The target is a DUF1828 domain-containing protein from Agrilactobacillus fermenti.

Target sequence: MKTVTNRRNSLGRLQHEYQKVDPQMFAFDVDTAICTLRSHQTIYLSLSGRRASLTDAGYTLSSFEYSMFDETQKQLLTEVLNQTGVEMDPDYEFHKDTQLDEIDQELENMAIVIRMVKQIQYHNDH

Starting nanobody, numbered sequentially along the chain: QVQLVESGGGSVQAGGSLRLSCAASGNTRSLLLMGWFRQGPGKEREGVASIKTVTGITYYTDSVKGRFTISQDNAKNTIYLQMNSLKPEDTAMYFCAGGLLPYRALLSADTYNYWGRGTQVTVSS

Every structure and change in binding here is a computed prediction, not a measurement.

Would the binder with L32N, Y59L, L100F and L101F be a stronger or a weaker candidate?

Prediction: Much weaker, it seems. In the starting binder, L32 (CDR1) rests against target M25, Y44 and A57, and Y59 (CDR2) hydrogen-bonds to target D91. In CDR3, L100 meets target D22 and M25, and L101 meets S46. The variant cannot be placed reliably. Making position 32 polar or removing the Y59 hydroxyl could be costly, but the edits cannot be judged separately.

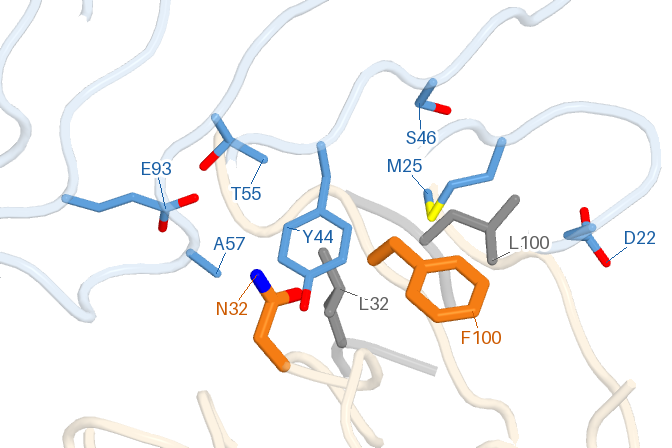
L100F and L32N near target D22, M25, Y44 and A57, with old side chains gray, new ones orange and target residues blue. Dashes in these pictures mark polar contacts in a single prediction; some don't hold up in repeat predictions, and the text doesn't count them.

Does the L32M, V54K, P102K, Y103L variant outperform the running best, still the starting design?

Prediction: No, it underperforms badly, and its position on the target is uncertain. Binder V54 (CDR2) lies against target A57 and Y59, a poor setting for a charge, and P102 (CDR3) touches target E93. Neighboring Y103 hydrogen-bonds to target S53 and covers T55, D89, E93 and H95. Leucine offers neither its hydroxyl nor its broad ring, though any of these edits could contribute.

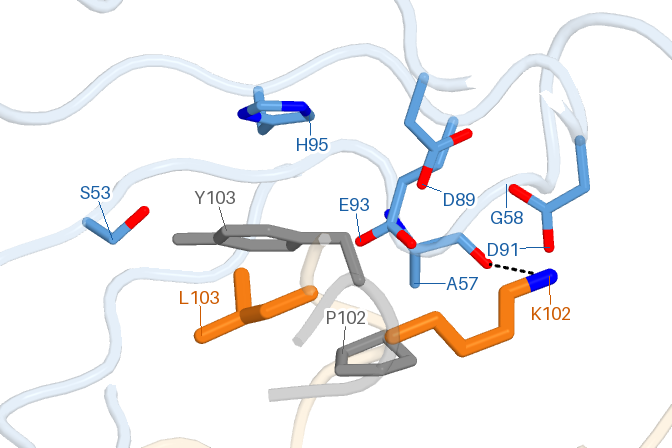
Y103L and P102K near target S53, D89, E93 and H95.

How do N27H, L32V, L100I and Y114E together affect affinity for the target?

Prediction: Affinity falls sharply, and no dependable binding arrangement emerges. Binder N27 (CDR1) only grazes target V21, whereas Y114 (CDR3) lies against target D22 and hydrogen-bonds to it. Glutamate there would put one acid beside another, while valine and isoleucine reshape the leucine contacts with target M25. Either could plausibly hurt.

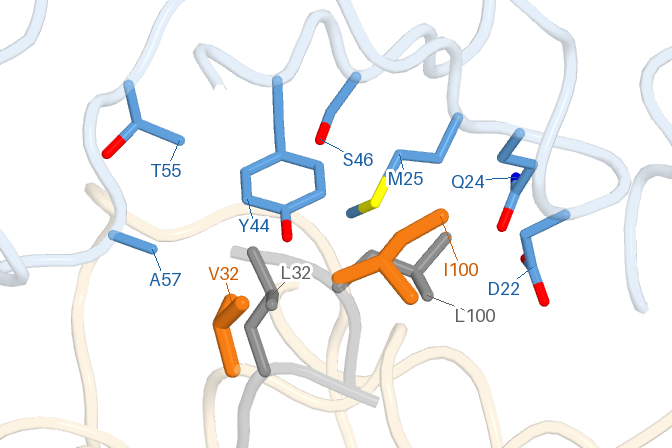
L100I and L32V near target D22, M25, Y44 and A57.

Which word fits the binding of the V54I, L100Q variant: stronger or weaker?

Prediction: Neither; it is about equal, so the starting design stays. Binder I54 meets target A57 and Y59 as valine does. Q100 keeps the contact with target M25 and hydrogen-bonds to D22 instead of just leaning on it. Binder K52 adds packing against target D91, while binder N113 loses its hydrogen bond to target Q24. These gains and losses may cancel.

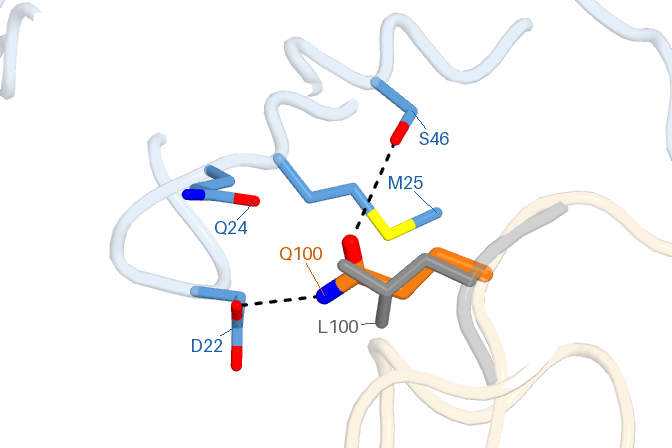
L100Q near target D22, Q24, M25 and S46.

Is N113V with Y114N something I'd regret ordering, binding-wise?

Prediction: Probably; binding gets worse. At the end of CDR3, valine cannot make N113's hydrogen bond to target Q24 and only brushes it. N114 has no lasting target contact, apparently being too short to reach D22 as tyrosine does. Binder Q1, L32 and L100 also lose their contacts with target P23, A57 and D22, respectively, suggesting that this edge of the interface loosens.

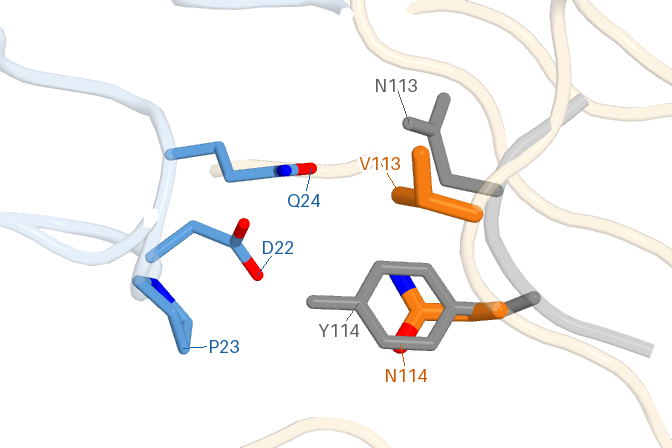
Y114N and N113V near target D22, P23 and Q24.

Would the K52G, Y103F variant be a stronger or a weaker candidate?

Prediction: Far weaker, it seems, with no trustworthy fit to the target. Binder K52 (CDR2) forms salt bridges with the target's acidic cluster of D89, D91 and E93. Glycine removes that charge, and F103 lacks the hydroxyl that bonds to target S53. The charge looks like the greater loss, but this pair cannot establish that.

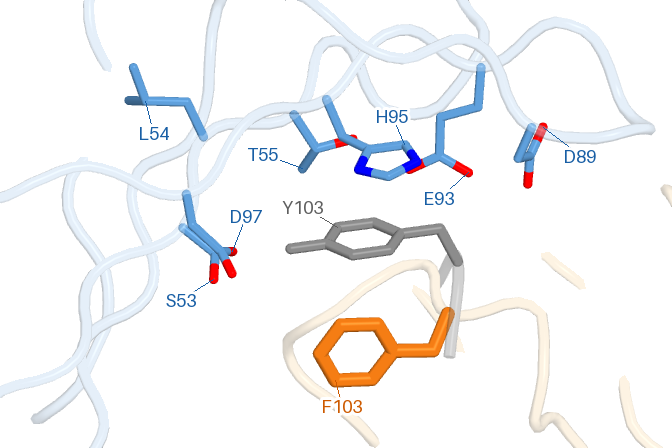
Y103F, laid onto the earlier design's pose, near target S53, T55, D89, E93 and H95.

Does the K52Y variant outperform the running best?

Prediction: No, it falls far short and cannot be positioned with confidence. This time binder position 52 changes alone. Tyrosine can donate a hydrogen bond, but it is bulky and cannot offset the negative charge of target D89, D91 and E93. Lysine's positive charge is the likely requirement, which would also fit the glycine result.

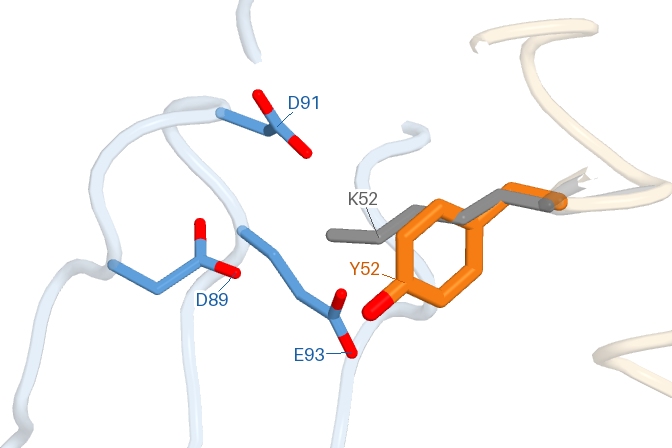
K52Y, laid onto the earlier design's pose, near target D89, D91 and E93.

What does S30R do to affinity?

Prediction: Affinity drops steeply, and the binding geometry becomes uncertain. Binder S30 (CDR1) tucks against target V21 and D22 and hydrogen-bonds to D22. Arginine might seem a natural partner for that aspartate, but a space that suits serine probably cannot hold so long a side chain.

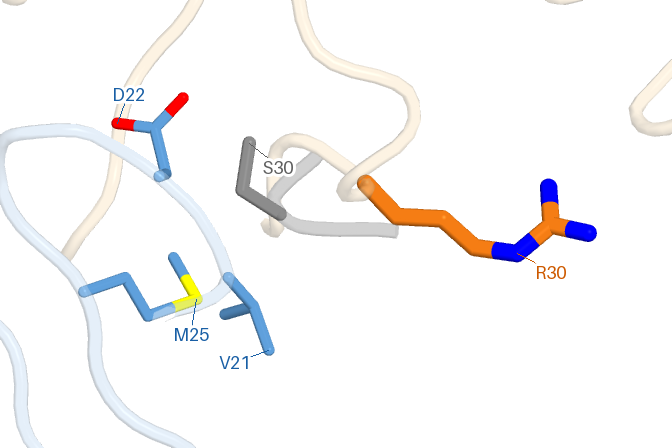
S30R near target V21, D22 and M25.

Stronger or weaker: which describes the binding of the L32M, L101Y variant?

Prediction: Weaker, by a wide margin, with no reliable placement. Methionine replaces the branched leucine facing target M25, Y44 and A57 with a longer, more flexible chain, while tyrosine adds bulk by target S46. Every candidate altering binder L32 has fared badly so far, which casts suspicion on L32M without isolating it.

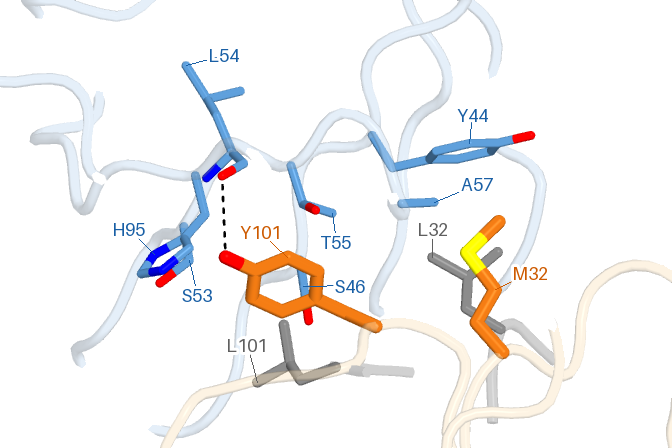
L101Y and L32M near target Y44, S46, S53 and A57.

Would I regret ordering L100F with D110E, as far as binding goes?

Prediction: No, binding improves, and this becomes the running best. Binder F100 meets target D22 and M25 as leucine does, perhaps covering them more fully with its ring. Position 110 (CDR3) makes no lasting target contact with either acid. The gain comes although binder S30 and N113 lose their hydrogen bonds to target D22 and Q24. L100F is the likelier cause, but it is not tested alone.

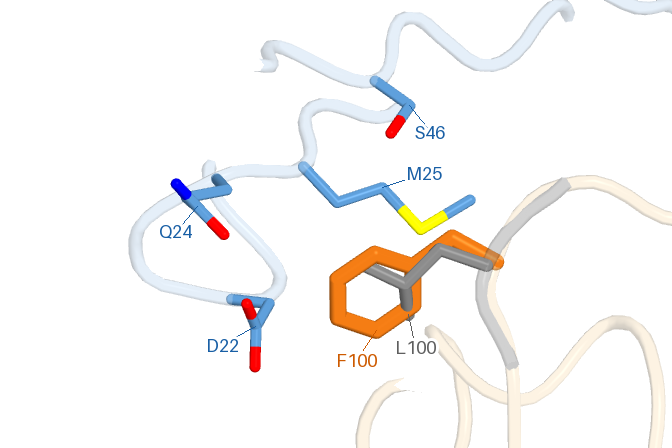
L100F near target D22, Q24, M25 and S46.

Would adding Y59F to the binder make a stronger or a weaker candidate?

Prediction: Weaker, it seems, so tyrosine stays. The edit removes only a hydroxyl, but the hydrogen bond to target D91 goes with it, and the remaining ring scarcely reaches that residue. Binder F100 gains contact with target Q24 and S46 as binder L101 loses S46. That rearrangement apparently cannot make up for the missing bond.

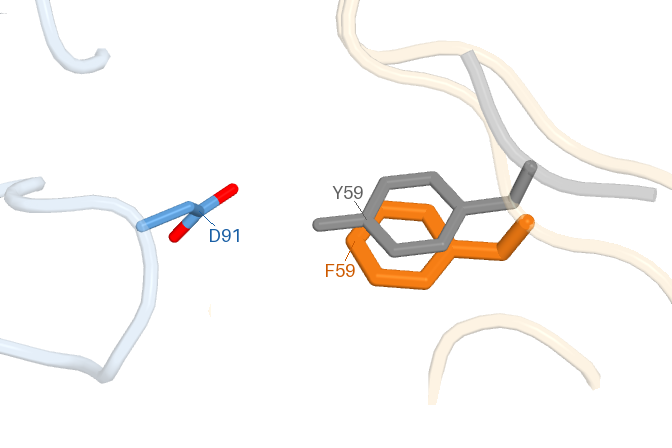
Y59F near target D91.

Does the P102S variant outperform the running best?

Prediction: Yes, it outperforms, and the edit is carried forward. Proline merely rests against target E93, whereas serine hydrogen-bonds to it. Giving the carboxylate a small polar partner probably explains the gain, even though binder L101 loses its packing against target S46.

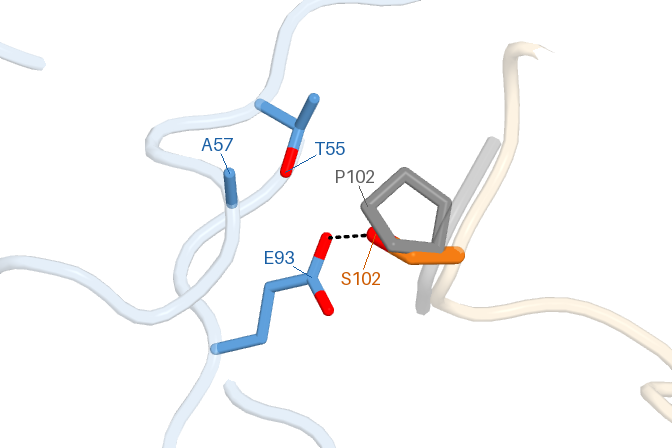
P102S near target T55, A57 and E93.

What is the combined effect of T28I, L101Y, L106P and S108D on affinity?

Prediction: Affinity increases, and all four edits join the running best. Binder L101 only skims target S46 and S53, while the larger Y101 settles against S46. Positions 28 (CDR1), 106 and 108 (CDR3) have no persistent target contact before or after, though they could influence loop shape. Target D22 gains contact with binder N27 and S30, including the restored S30 hydrogen bond, while Y114 stops packing against it. No single edit can take the credit, but tyrosine at 101 is evidently tolerated in this background.

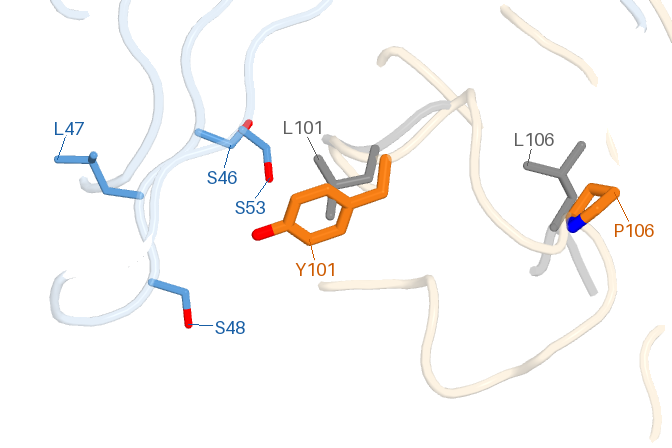
L101Y and L106P near target S46, L47, S48 and S53.

Is the L32F variant's binding better called stronger or weaker?

Prediction: Much weaker, so leucine stays. Binder F32 still meets target M25, Y44 and A57, but other contacts suffer. Binder N27 leaves target D22, binder R29 loses its hydrogen bond to target Q19, and binder V54 leaves target A57. The ring may wedge the surfaces apart. Together with the earlier candidates carrying asparagine, methionine or valine, this suggests a site that needs leucine's particular shape.

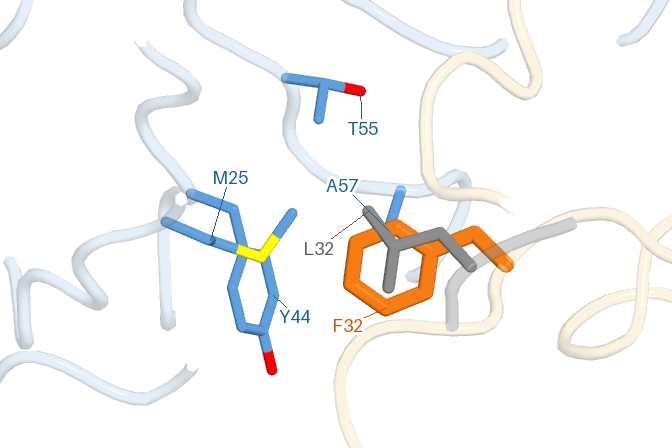
L32F near target M25, Y44, T55 and A57.

Is S102K an order I'd regret, binding-wise?

Prediction: Probably; binding gets much worse, and serine stays. Lysine looks like a match for target E93, yet it loses serine's hydrogen bond and finds no stable partner. Binder N27, S30 and K52 also lose packing against target D22, M25 and D91, respectively. Position 102 seems to have room for proline or serine, while a long chain may force the binder to shift.

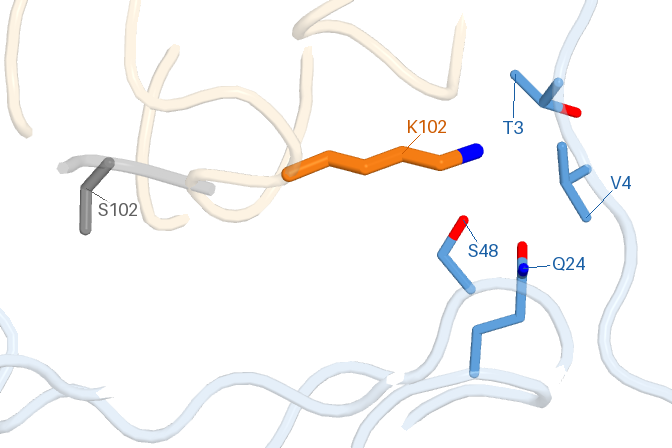
S102K, with the old binder laid onto the new pose, near target T3, V4, Q24 and S48.

The best design overall carries T28I, L100F, L101Y, P102S, L106P, S108D and D110E. It is predicted to bind far better than the start, with a confidently modelled interface.

Final sequence: QVQLVESGGGSVQAGGSLRLSCAASGNIRSLLLMGWFRQGPGKEREGVASIKTVTGITYYTDSVKGRFTISQDNAKNTIYLQMNSLKPEDTAMYFCAGGFYSYRAPLDAETYNYWGRGTQVTVSS

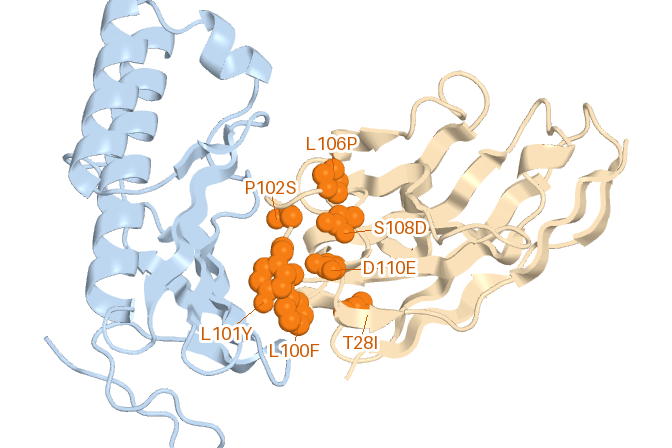
The whole final complex, with the target pale blue, the binder pale orange and side chains that differ from the start as orange spheres.

The predictions favor a binder that meets the target's acidic D89, D91 and E93 with lysine at 52, supported by hydroxyls from tyrosine at 59 and serine at 102. They favor leucine at 32 against target M25, Y44 and A57, and a small serine at 30 beside target D22, with Y114 also hydrogen-bonding to that aspartate. The best design places aromatic rings at 100 and 101 over target M25 and S46, and retains Y103 across target S53, T55 and H95, although none of these is tested alone.

The predictions argue against removing the charge at binder position 52 or the hydroxyl at 59, enlarging L32 to phenylalanine, or giving up the hydrogen bonds of N113 and Y114 together. They also disfavor long, positive side chains at 30 and 102, where fitting the available space appears to matter more than matching a nearby acid.